Interviewer: What chemical problem does this site pose?

Designer: The target, flagellar biosynthesis regulatory protein FlaF from Rhodobacterales, presents helices that mix oily side chains with charges of both signs. A binder has to make up for the water it displaces from that surface. All structures and outcomes here are computed predictions, not laboratory measurements.

Interviewer: The target sequence is: MTMQNLARTAYSQPLAPSRSPRSLEYDLLARASQCLRLGWEHRSSNFASLARALQDNNALWATLAADVAEQGNGLPAPLRANLFYLYEFTQHHSRRVLSGDAGVDVLIDINTSVMRGLRGEPGGCG

The starting nanobody, numbered sequentially rather than by an antibody scheme, is: QLQLVESGGGLVQAGGSMRLSCAASGFVFILIMGWHRQAPGKQRELVAKINEDRPEYDDSVKGRFTISRDNTKNTVYLQMNSLKVEDTAVYYCAALYLSGDIFRMYWGQGTQVTVSS

Backbone model:
């Protein structure tokens, strides 16, 4: 099942009351981040799980980058300006993880930062 | 807290070479670094960028310019060979970085590159 099919399935499920697009994107990023974390932790015994987590995260980011032109997609304006660059980074970094040259921490950090932006949380209240 | 310090510009004759450098200081994770340029009366345009270890170039400079990055020092270099008068511009260093939960694109002040015929 591709990430696009997963998003279509989740989006088509009956939700009452209506669920905002930002809430769906938040949930998808959270799941992608959890799968990356778990795949990384178990990579020596189950490399296929890590590879799938990376592929799914890349597919989600491809969907996010493709939606940048929509006025009502719910993403904050500063985040929309950088989405294509973040997608490019994520795609290349995932290849480095698969080659054994990098870890997943930065991918999780990127997803976490976007998730906080989707909730409208301030960048820390000090 | 990010500071971009550019160096290396100046005057060079056509056919010559020049190396620009840009050091990022601060305690941030830099995702992508690159160089843009702006000739008089023209829009600022991408020259080259490097995504970790993967360079990409505008077609007008491919084969003549080489971008590289020292990941331990967050420094990007642009080696410019076979320079043409058309390469005359102000060259700007740019960095996309993550600080906490905020992504930003930072720009240097620019350095003049002048290629005389």

Should I expect methionine in place of the binder's Lys49 to leave binding intact, or change it?

Designer: Change it, for the worse, in the prediction. Lys49, in the CDR2 loop, forms a salt bridge with the target's Glu88, which neutral methionine cannot do. That may explain the loss, though the mutant cannot be placed reliably.

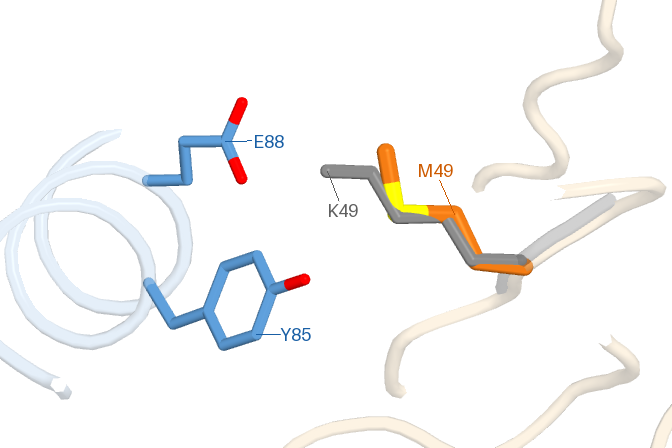
Methionine (orange) in place of Lys49 (gray), overlaid on the earlier pose, with target Tyr85 and Glu88 in blue. The close-ups each come from a single predicted structure, whose polar contacts are dashed; only those that persist from model to model count as bonds in the text.

Interviewer: Does valine in place of Met105 make the binder stickier?

Designer: No, it is predicted to be much less sticky. Met105, in CDR3, rests against the target's Tyr85. Shorter, branched valine may not reach the ring, but its position is uncertain.

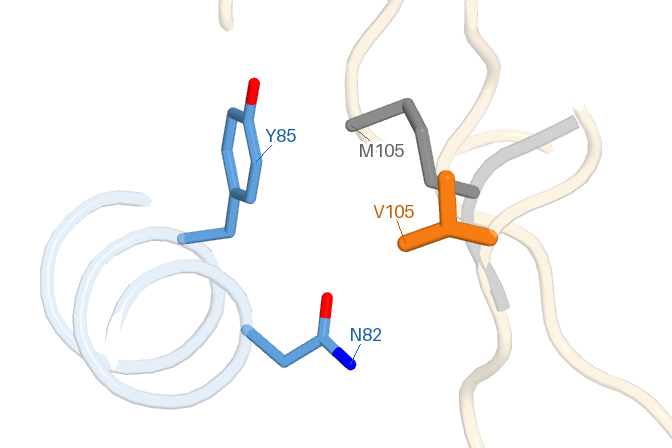
Valine in place of Met105, with target Asn82 and Tyr85.

Interviewer: Could leucine in place of Arg54 boost affinity?

Designer: Yes, predicted binding rises greatly, and this becomes the current lead. Both CDR2 side chains lie against the target's His92, but arginine brings a positive charge near the target's Arg95. Leucine probably relieves that repulsion while keeping the packing.

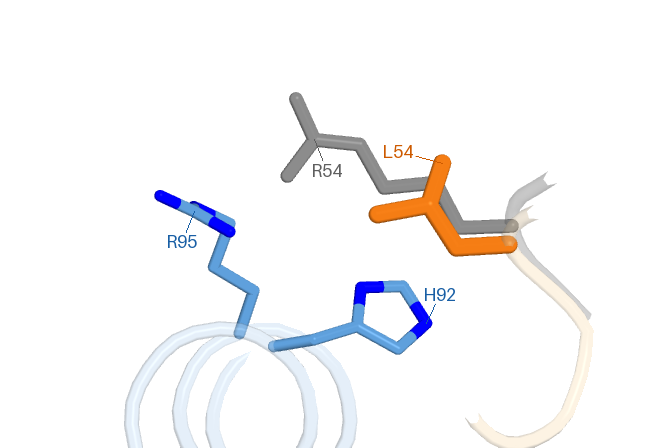
Leucine in place of Arg54, with target His92 and Arg95.

Interviewer: Up, down, or flat: binding with aspartate in place of Glu52?

Designer: Far down, as modelled. In CDR2, Glu52 touches the target's Phe89, His93 and Arg96, hydrogen-bonding to the histidine and pairing with the arginine's charge. Aspartate gives no dependable pose, perhaps because it is one carbon too short.

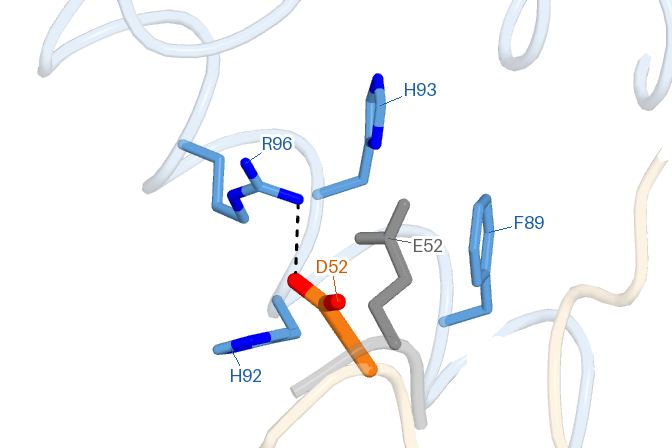
Aspartate in place of Glu52, with target Phe89, His93 and Arg96.

Interviewer: Does asparagine in place of Leu31 hold the target more firmly than the current lead does?

Designer: No, far less firmly, by prediction. Leu31, in CDR1, nestles against the target's Phe89 and Ile110. The mutant has no clear placement, and a polar amide presumably suits this oily patch poorly.

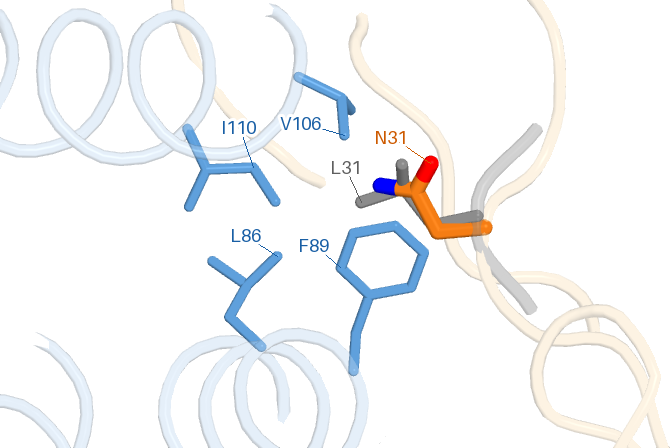
Asparagine in place of Leu31, with target Phe89 and Ile110.

Interviewer: Characterise the outcome of tryptophan in place of Phe103.

Designer: Severely impaired predicted binding. Phe103, in CDR3, meets the target's Leu86 and Ser113. Tryptophan keeps both, adding contact with the target's Ile110 and a hydrogen bond to that serine, so the contacts do not explain the loss.

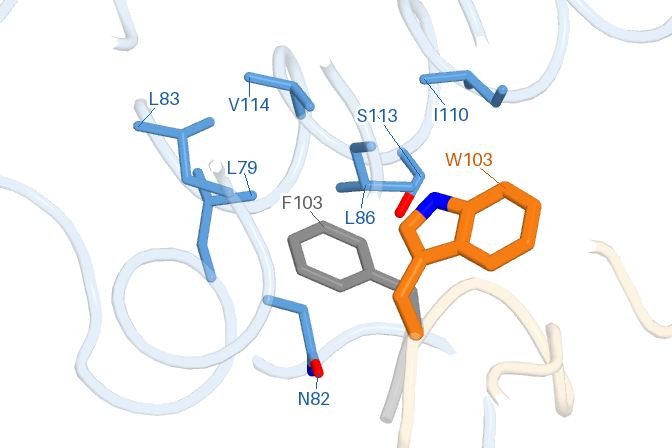
Tryptophan in place of Phe103, with target Leu86, Ile110 and Ser113.

Interviewer: Would serine in place of Glu52 leave binding intact, or change it?

Designer: It is expected to weaken it. Serine touches the target's Arg116 instead of Phe89, His93 and Arg96. That suggests the binder shifts without its long acidic anchor.

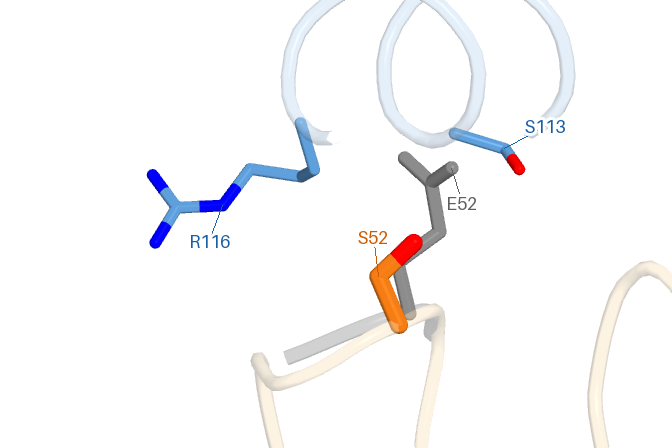
Serine in place of Glu52, with the earlier binder overlaid on the new pose, beside target Ser113 and Arg116.

Interviewer: Does arginine in place of Phe29 make the binder stickier?

Designer: Yes, much stickier in the prediction, and it joins Leu54 in the current lead. This CDR1 position keeps its contact with the target's Val106 and gains a salt bridge to the target's Asp109. Arginine's carbon stem seems to replace the ring's packing while its tip supplies a complementary charge.

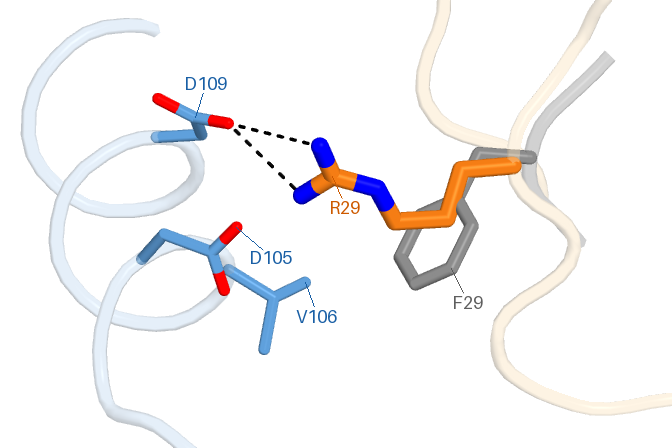
Arginine in place of Phe29, with target Asp105, Val106 and Asp109.

Interviewer: Could glycine in place of Ile102 boost affinity?

Designer: Yes, computed binding improves, and the current lead takes this substitution too. Ile102, in CDR3, touches the target's Gly123, whereas glycine only grazes the target's Ser113. The binder's Leu98 now meets target Ile110, and the backbone of binder Gly100 hydrogen-bonds to target Arg116. Meanwhile, binder Asp101 gives up its bonds to Ser113 and Arg116. Glycine's flexibility may let the loop settle more favorably.

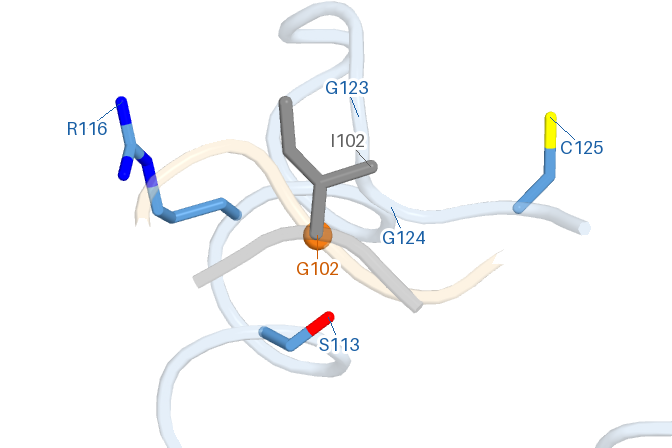
Glycine in place of Ile102, with target Ser113, Arg116 and Gly123.

Interviewer: Up, down, or flat with asparagine in place of Arg104?

Designer: Flat, as predicted, so the current lead keeps arginine. This CDR3 residue has no consistent target contact, while asparagine hydrogen-bonds to the target's Asn82. That bond may merely replace one with water.

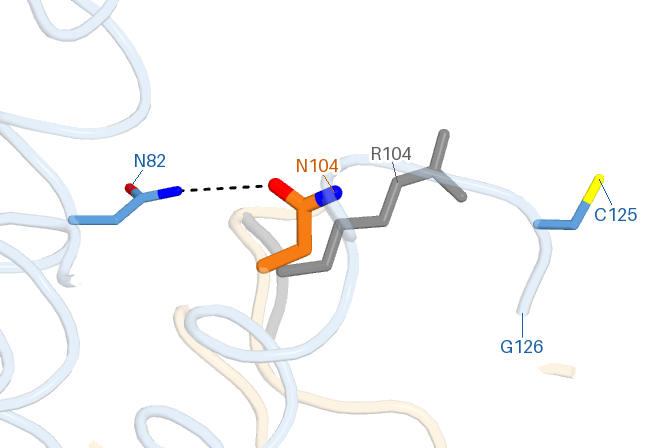
Asparagine in place of Arg104, with target Asn82, Cys125 and Gly126.

Interviewer: I'm curious whether leucine in place of Met105 holds the target more firmly.

Designer: No, far less firmly, as modelled. Methionine's packing against the target's Tyr85 dwindles to a brush with that ring and nearby Asn82. As with valine, a branched hydrophobic side chain seems a poor substitute for methionine's flexible reach.

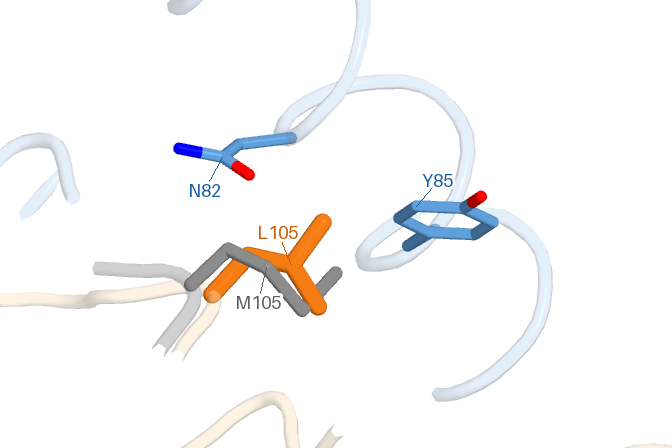
Leucine in place of Met105, with target Asn82 and Tyr85.

Interviewer: Characterise tryptophan in place of Phe103, now with Gly102 beside it.

Designer: Predicted binding is again badly impaired. Phenylalanine now sits among the target's Leu79, Asn82, Leu83 and Leu86, with a backbone hydrogen bond to Ser113. Tryptophan keeps those four neighbors but loses the bond. Its poor showing in both settings suggests the larger ring fits awkwardly.

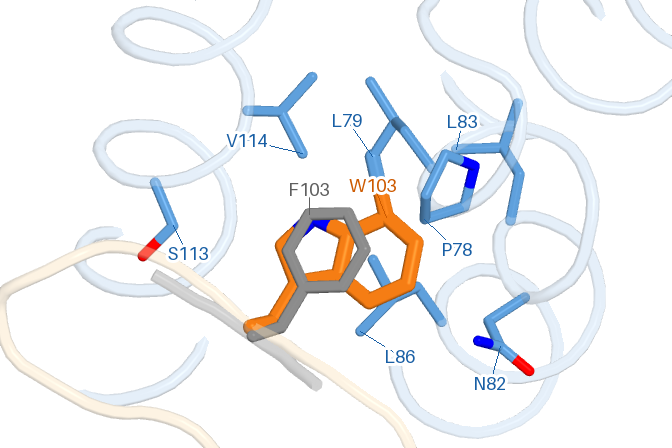
Tryptophan in place of Phe103, with target Leu79, Asn82, Leu83 and Leu86.

Interviewer: Should asparagine in place of Arg29 preserve binding, or change it?

Designer: Change it, much for the worse, in the prediction. The contacts with the target's Val106 and Asp109 both vanish. Asparagine apparently lacks the length for one and the charge for the other.

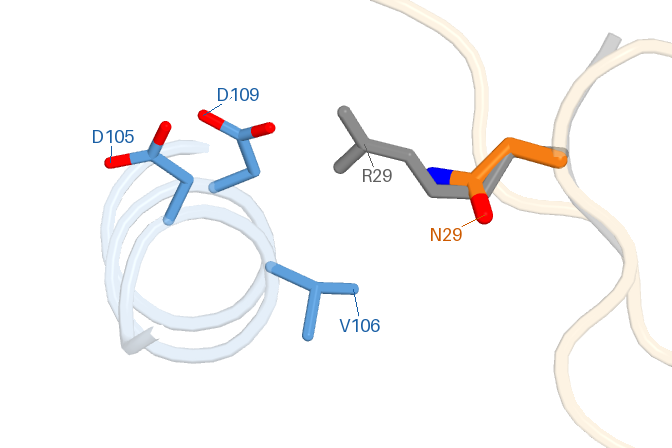
Asparagine in place of Arg29, with target Val106 and Asp109.

Interviewer: Is the binder stickier with leucine in place of Phe103?

Designer: No, it is computed to be far less sticky. On the target, leucine keeps Leu86 but trades Leu79, Asn82 and Leu83 for packing against Ile110 and Ser113. The binder's Leu98 and Gly100 also lose contacts, so phenylalanine may help position the whole loop.

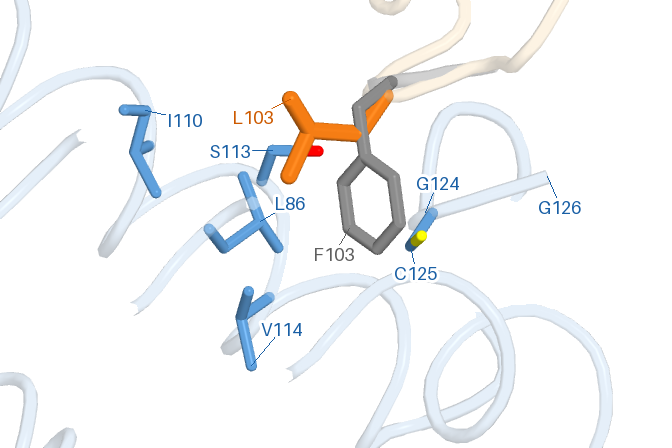
Leucine in place of Phe103, with target Leu86, Ile110, Ser113 and Gly126.

Interviewer: Could threonine in place of Asn51 boost affinity?

Designer: No, it is expected to reduce it. Both CDR2 side chains touch the target's Phe89 and His92, but only asparagine hydrogen-bonds to the backbone of the target's Glu88. Losing that bond is a plausible cause, although other contacts shift too.

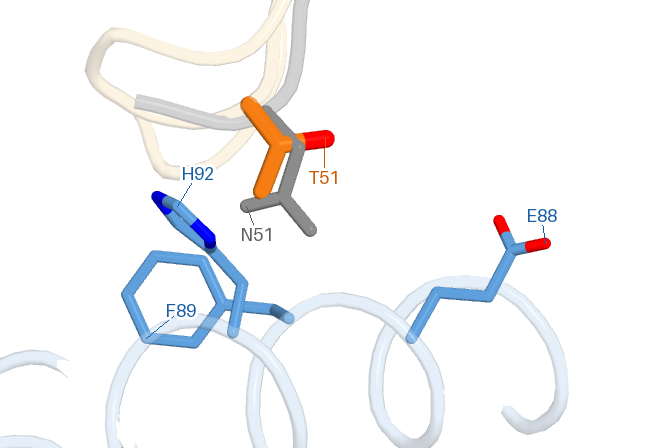
Threonine in place of Asn51, with target Glu88, Phe89 and His92.

Interviewer: Up, down, or flat with tryptophan in place of Met105?

Designer: Down, by prediction. Tryptophan still reaches the target's Tyr85 and adds a hydrogen bond to its Asn82, but the binder's Leu96 loses contact with both. The bulky ring may displace that neighbor.

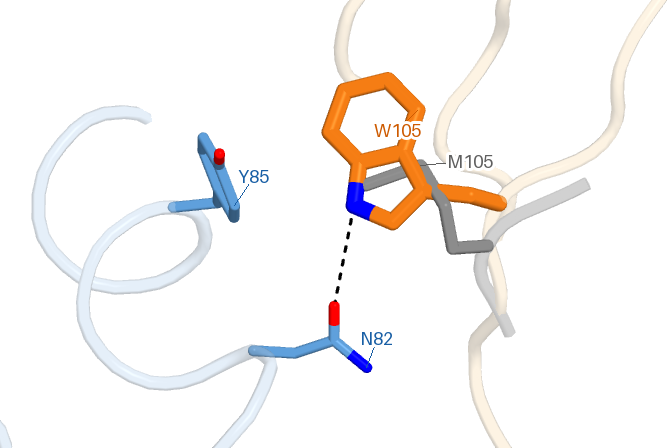
Tryptophan in place of Met105, with target Asn82 and Tyr85.

Interviewer: In the current lead, does aspartate in place of Glu52 hold the target more firmly?

Designer: No, less firmly, as modelled. Aspartate retains the salt bridge to the target's Arg96 but loses its Phe89 and His93 contacts. Charge alone appears insufficient without glutamate's reach.

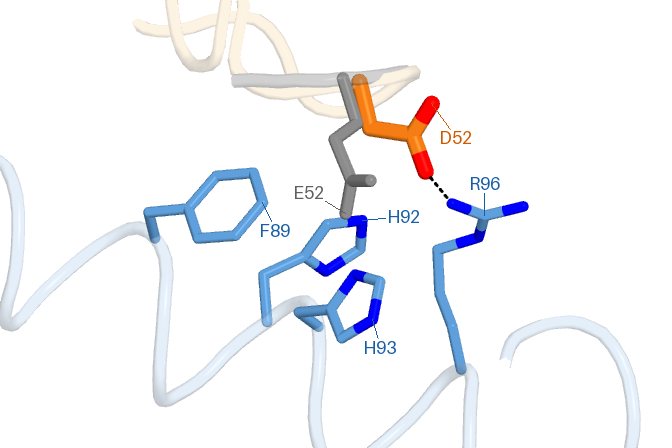
Aspartate in place of Glu52, with target Phe89, His92, His93 and Arg96.

Interviewer: Which design ranks highest overall?

Designer: The one carrying Arg29, Leu54 and Gly102, which has a confidently modelled interface and far better predicted binding than the start.

Its sequence is: QLQLVESGGGLVQAGGSMRLSCAASGFVRILIMGWHRQAPGKQRELVAKINEDLPEYDDSVKGRFTISRDNTKNTVYLQMNSLKVEDTAVYYCAALYLSGDGFRMYWGQGTQVTVSS

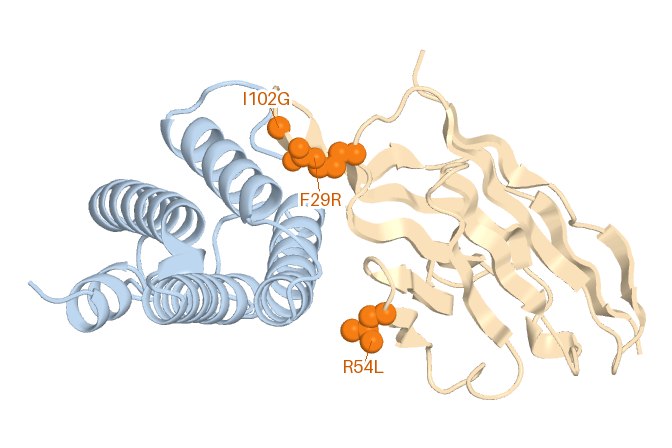
The final complex, with the target pale blue, the binder pale orange and side chains that differ from the start as orange spheres.

Interviewer: What does this target want from a binder?

Designer: The predictions favor closely fitted hydrophobic side chains: binder Leu31 against target Phe89 and Ile110, Met105 against target Tyr85, and Phe103 among target Leu79, Leu83 and Leu86. Around these, they favor long, complementary charges, with Arg29, Lys49 and Glu52 pairing with the target's Asp109, Glu88 and Arg96, respectively. They also prefer a hydrogen-bonding amide at binder position 51, neutral packing at 54 and flexible glycine at 102.

They argue against positive charge near the target's Arg95, a polar residue at binder position 31, and shortening or neutralizing the salt-bridging side chains. Nor do they treat hydrophobic residues as interchangeable at 103 and 105, where both bulkier and more compact replacements fare worse, even when they add a hydrogen bond.